# Designing a minibinder against Urechis hemoglobin F-I

The target is hemoglobin F-I, an oxygen-carrying protein from the marine worm Urechis. The site in question lies mostly along a helical stretch near its N-terminus, and the binder is an 88-residue helical miniprotein. Every structure and every change in binding described here comes from computation, and none has been measured.

Target sequence: MGLTTAQIKAIQDHWFLNIKGCLQAAADSIFFKYLTAYPGDLAFFHKFSSVPLYGLRSNPAYKAQTLTVINYLDKVVDALGGNAGALMKAKVPSHDAMGITPKHFGQLLKLVGGVFQEEFSADPTTVAAWGDAAGVLVAAMK

Starting binder: SNAERIEEIKEALENPEEIPDDELSQMIRFVIERVKDPEIKKKFKQKYKELLKKSGEEKKRDGIELARELLEVYKEDREENGGEDDDQ

The helical part of the target's site presents T5, I8, K9, Q12, D13, F16 and L17, with K20 and G81 in nearby loops. The starting binder has no reliably predicted position on the target. Each mutant is made from, and compared with, the best design so far, which I call the working design.

## Helices 2 and 3 and the target helix

The first mutant is D22→Y, in binder helix 2, and predicted binding is much stronger. The complex now has a defined arrangement, with the tyrosine lying against target T5 and I8. Aspartate is short, charged and costly to take out of water, whereas an aromatic ring can cover a threonine methyl group and an isoleucine side chain. That plausibly gives the binder a foothold. Y22 goes into the working design.

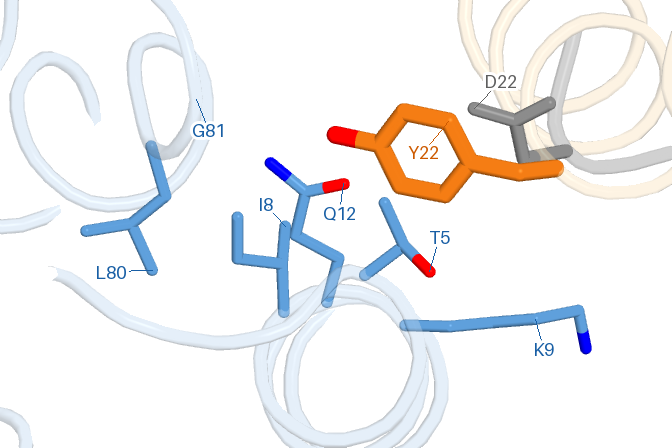
Binder D22→Y, with the old side chain in gray, the new one in orange, and target T5, I8, K9, Q12, L80 and G81 in blue. In every panel, a dashed line is a polar contact in that particular model; some don't hold up in repeat predictions, and the text doesn't count them.

With Y48→F, in helix 3, predicted binding is weaker. The tyrosine rests on target D13 and F16 and hydrogen bonds to D13. Phenylalanine keeps the packing and also reaches target L17, but has no hydroxyl for the hydrogen bond. Elsewhere, binder D21 and Y22 gain contact with target K9, and binder E33 forms a salt bridge with target K20. These gains do not make up the difference, which suggests that the bond to D13 is valuable. Y48 stays.

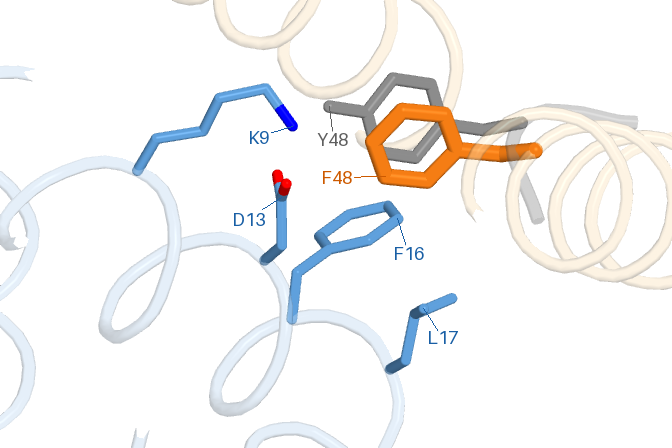
Binder Y48→F beside target K9, D13, F16 and L17.

Combining Y22→Q and E33→K, both in helix 2, is computed to be strongly unfavorable. Beforehand, Y22 covers target T5 and I8 while E33 lies against target F16 and K20. Afterward, the binder cannot be placed with confidence. Glutamine lacks the broad face of the ring, and lysine would bring a positive charge toward K20. Either could be responsible, and neither is kept.

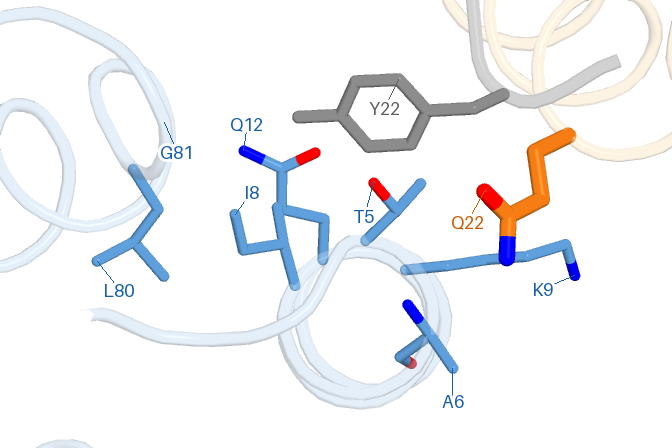
Binder Y22→Q, with target residues including T5, I8, K9 and Q12.

Pairing R29→A in helix 2 with K45→D in helix 3 makes predicted binding much weaker. In the working design, R29 forms a salt bridge with target D13, hydrogen bonds to target Q12, and lies against Q12 and F16. Binder K45 also touches F16 and donates a hydrogen bond to its backbone. The mutant has no dependable docking geometry. Alanine cannot supply arginine's reach or charge, and aspartate cannot stand in for lysine as a donor, but the damage cannot be divided between the two.

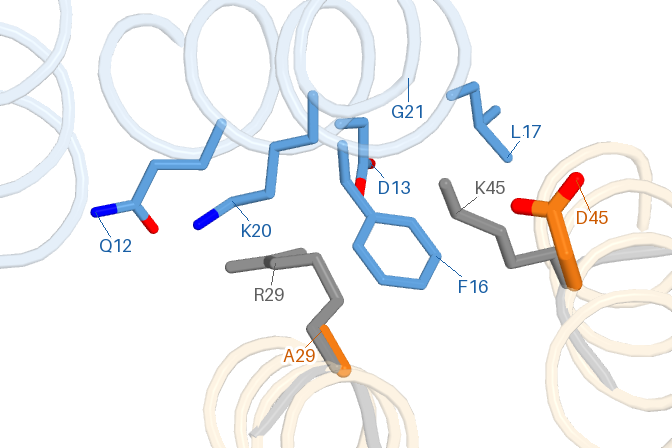
Binder R29→A and K45→D, overlaid on the earlier design's pose, near target Q12, D13, F16, L17 and K20.

For S25→A, in helix 2, the computed effect is strongly unfavorable. The serine only grazes target K9, yet removing its hydroxyl leaves the binder without a settled position. Alanine is normally comfortable in a helix, and the contacts do not explain so large a loss. The working design keeps its serine.

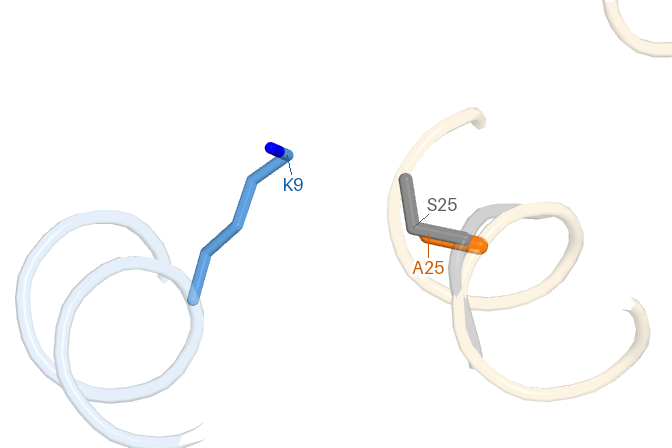
Binder S25→A next to target K9.

The next mutant carries S25→D and K45→W, and its predicted binding is far weaker. The light touch of S25 on target K9 and the contacts of K45 with target F16 give way to an uncertain placement. Aspartate might look like a partner for K9, but target D13 is also in the neighborhood and could repel it. Tryptophan is bulky and may be unable to reproduce lysine's hydrogen bond to the backbone. The pair does not separate these possibilities, and both mutations are dropped.

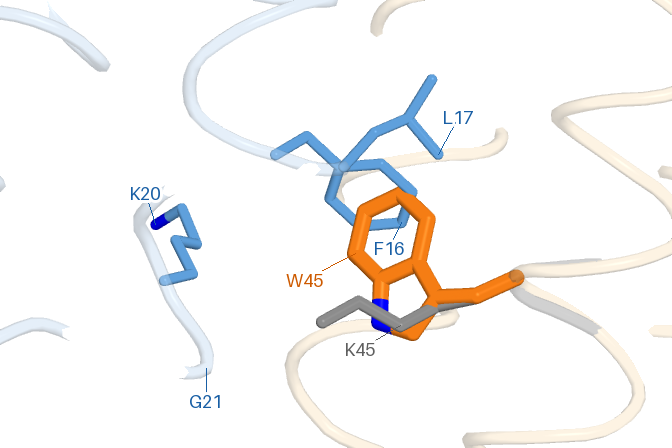
Binder K45→W, overlaid on the earlier design's pose, with target F16, L17, K20 and G21.

N15→R, in a binder loop, together with Q26→S in helix 2, is computed to be unfavorable. Position 15 has no lasting contact with the target in either form. Binder Q26 hydrogen bonds to target Q12, and the shorter serine loses that contact, although binder Y22 picks up a hydrogen bond to Q12 and packing against target K9. Lost reach at position 26 is a reasonable guess at the cause, but an indirect effect of the arginine is also possible. Neither is carried forward.

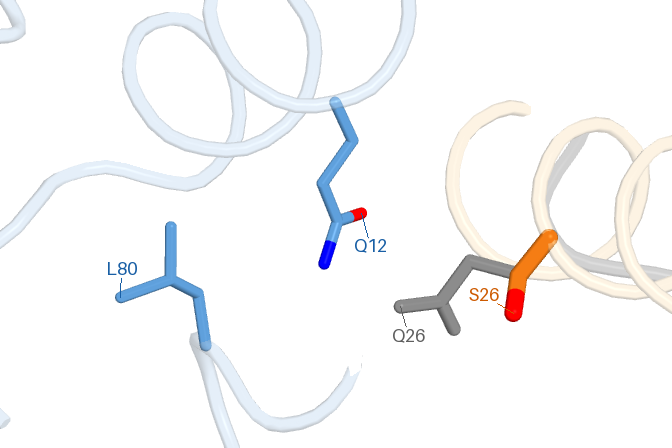
Binder Q26→S with target Q12 and L80.

## Around target K9 and D13

S25→K gives much weaker predicted binding. Where serine brushes target K9, lysine would put a long, positively charged side chain beside another, and no reliable complex emerges. Repulsion and crowding may contribute, but neither accounts for the alanine result, so something particular to serine probably matters too.

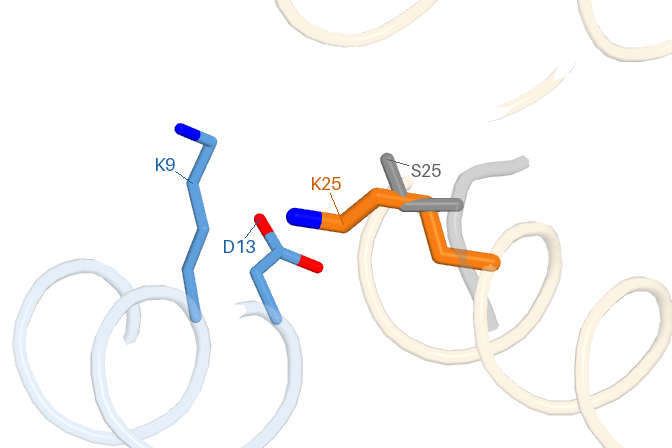
Binder S25→K near target K9 and D13.

K59→L, in helix 4, gives stronger predicted binding. The original lysine sits close to target K9, while the leucine makes no persistent contact with the target. The likely benefit is therefore relief of repulsion between two positive charges. Binder E33 also gains a salt bridge with target K20, though it comes near the like-charged target D78 as well. A mutation can evidently help without making a contact of its own. L59 joins Y22 in the working design.

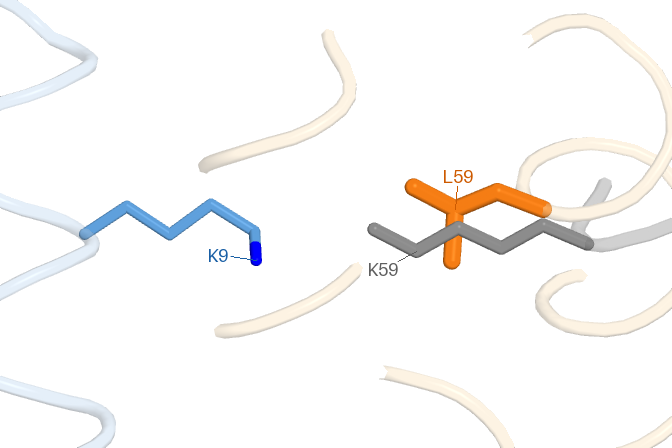
Binder K59→L and target K9.

On this background, S25→Q is computed to be strongly unfavorable. Glutamine turns serine's glancing contact with target K9 into a hydrogen bond, but binder R29 loses its packing against target Q12. The longer side chain may disturb how helix 2 sits. Since alanine, lysine and glutamine each fare badly alone, my inference is that this position needs both the small size and the hydroxyl of serine, which is retained.

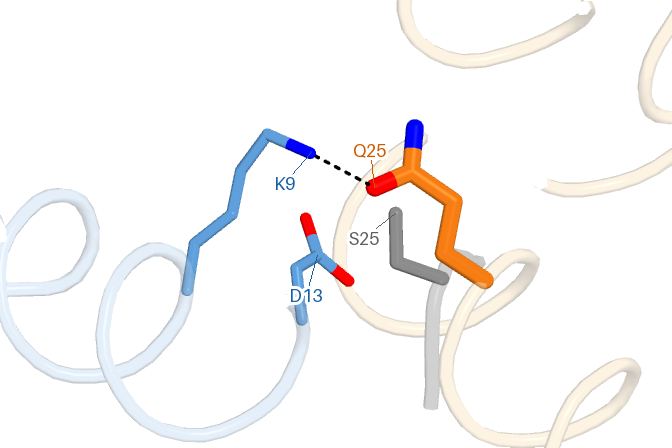
Binder S25→Q beside target K9 and D13.

When R29→Q and Y48→R are made together, predicted binding is far weaker. Both original residues engage target D13, by a salt bridge and a hydrogen bond respectively, and both lie against target F16. The mutant has no trustworthy placement. It still offers an arginine, now at position 48, so a positive charge somewhere nearby seems insufficient, and the geometry of the original pair probably matters. Both mutations are discarded, with their separate effects unknown.

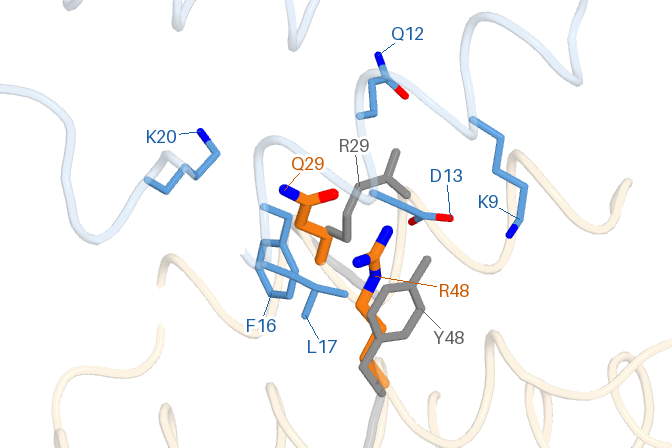
Binder R29→Q and Y48→R, overlaid on the earlier design's pose, with target residues including Q12, D13, F16 and L17.

## Helix 4 and the surroundings of the interface

K60→A, in helix 4, leaves predicted binding essentially unchanged. Neither side chain has a steady partner on the target. Binder E33 is no longer close to target D78, with no evident benefit. Compare the neighboring position 59, where the lysine that was removed lay near a target lysine: the location of a charge seems to count for more than the binder's net charge. The working design stays as it is.

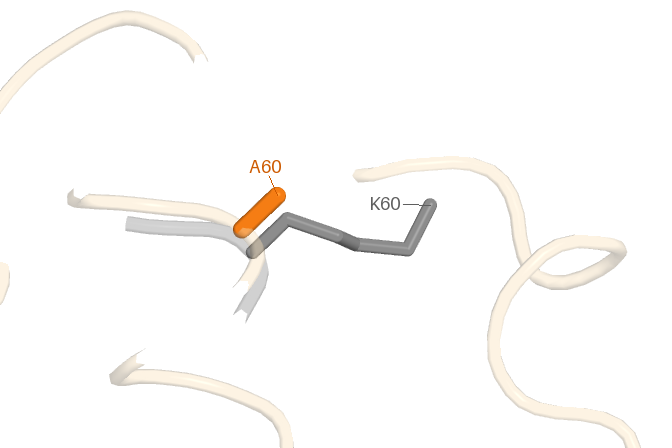
Binder K60→A, with no target residue close enough to be drawn.

The charge reversal E76→K, also in helix 4, is computed to be about neutral. Neither glutamate nor lysine engages the target consistently, which probably explains why such a large chemical change has so little effect. It is not adopted.

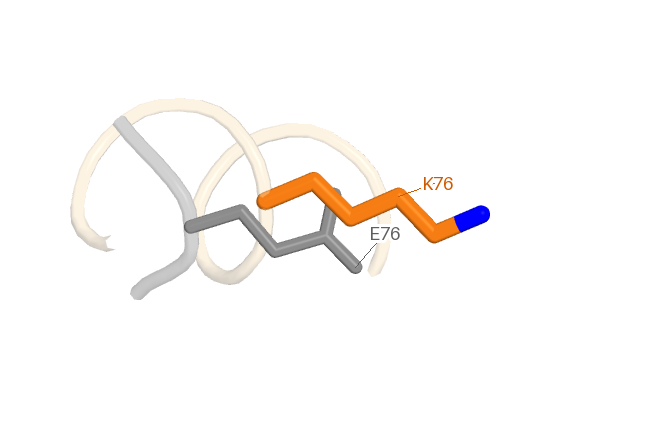
Binder E76→K, with no target residue within drawing range.

With M27→Q in helix 2 and I64→V in helix 4, predicted binding is about the same. Both mutations reduce hydrophobic bulk at positions that hold no regular contact with the target, before or after. Binder E33 loses its salt bridge with target K20 along with its proximity to target D78. Those changes may offset each other, or both may be minor. M27 and I64 remain.

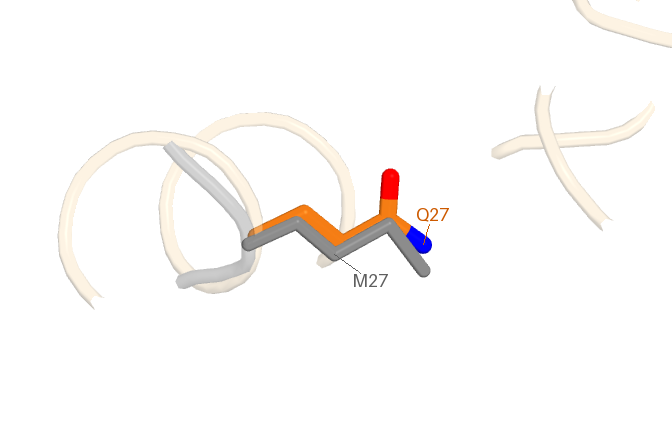
Binder M27→Q, with no target residue near enough to show.

## Near target I8 and Q12, and elsewhere on the binder

P20→S, in a binder loop, combined with Q26→I in helix 2, is computed to be favorable. Binder position 20 makes no sustained contact as either proline or serine. At position 26, the hydrogen bond to target Q12 is replaced by only a light touch on the same residue, so the contacts offer no clear reason for the gain.

That hydrogen bond is evidently dispensable here, which cautions against blaming its loss alone for the earlier mutant containing Q26→S. Isoleucine may preserve useful bulk that serine lacks, or replacing the proline may let the loop settle differently. Neither mutation is tested alone, and both enter the working design.

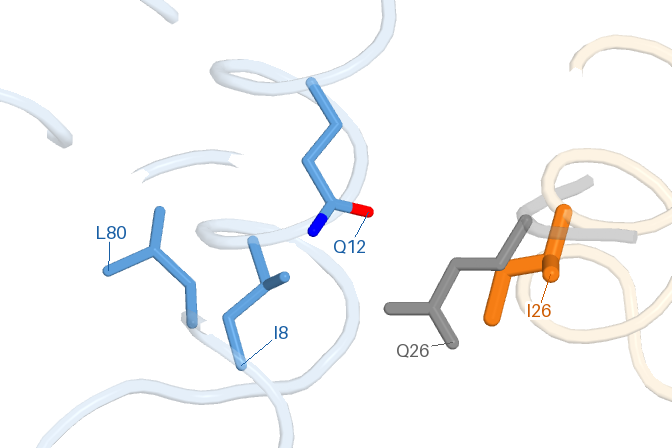
Binder Q26→I with target I8, Q12 and L80.

Tried on this updated design, K60→A makes no appreciable difference to predicted binding. As before, neither lysine nor alanine keeps in contact with the target. The same result on two backgrounds supports the view that this side chain contributes little to the interface, and K60 is left in place.

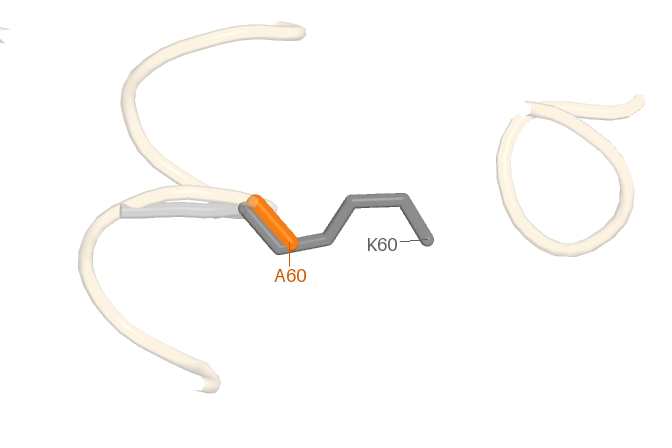
Binder K60→A, with no target residue close enough to appear.

Y22→F in helix 2, together with L52→I in helix 3, is computed to be roughly neutral. Phenylalanine covers target T5, I8 and K9 just as tyrosine does in the working design, and isoleucine takes over leucine's contact with target D13. This suggests that the ring is what matters at position 22, in contrast to position 48, where the same swap removes a hydrogen bond and weakens predicted binding. The pair is not carried forward.

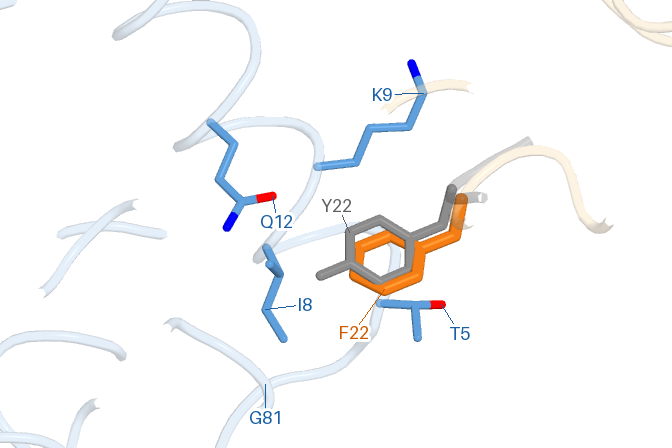
Binder Y22→F with target T5, I8, K9, Q12 and G81.

## The whole interface

The best design overall carries P20→S, D22→Y, Q26→I and K59→L. Its predicted binding is much stronger than that of the starting binder, and its interface is modelled with confidence.

Final binder: SNAERIEEIKEALENPEEISDYELSIMIRFVIERVKDPEIKKKFKQKYKELLKKSGEELKRDGIELARELLEVYKEDREENGGEDDDQ

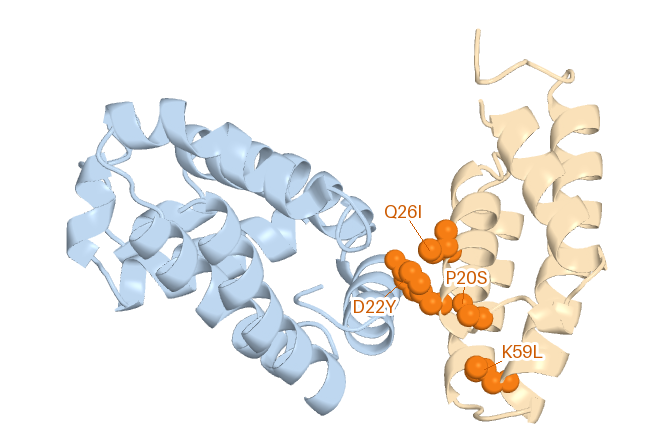
The whole final complex, with the target in pale blue, the binder in pale orange, and side chains that differ from the start as orange spheres.

The predictions favor a binder that covers the nonpolar patches at both ends of the site and satisfies the polar residues between them. At one end, that means an aromatic ring at binder position 22, over target T5, I8 and K9. Tyrosine serves, and phenylalanine appears to as well. At the other end, binder R29, I32, E33, K45 and Y48 surround target F16, while binder K49 rests on target L17. Several of these are charged residues whose carbon chains can double as packing surface.

In the middle, the favored arrangement is arginine at binder position 29, bonding to target Q12 and D13, and tyrosine at 48, with its hydroxyl on D13. An aliphatic residue at binder position 52 also lies against D13. Position 25 is best left as serine, despite its modest contact with target K9. Isoleucine at binder position 26 is favored in combination with serine at 20.

The predictions argue against positive charge near target K9, as at binder position 59, where leucine does better. They also argue against removing the polar partners of target D13, or counting on extra contacts to pay for disturbing existing ones. Binder E33 and K45 are sensible to keep, although each is replaced only alongside another mutation. The substitutions tried at binder positions 27, 60, 64 and 76, which have no steady contact with the target, leave predicted binding about where it was.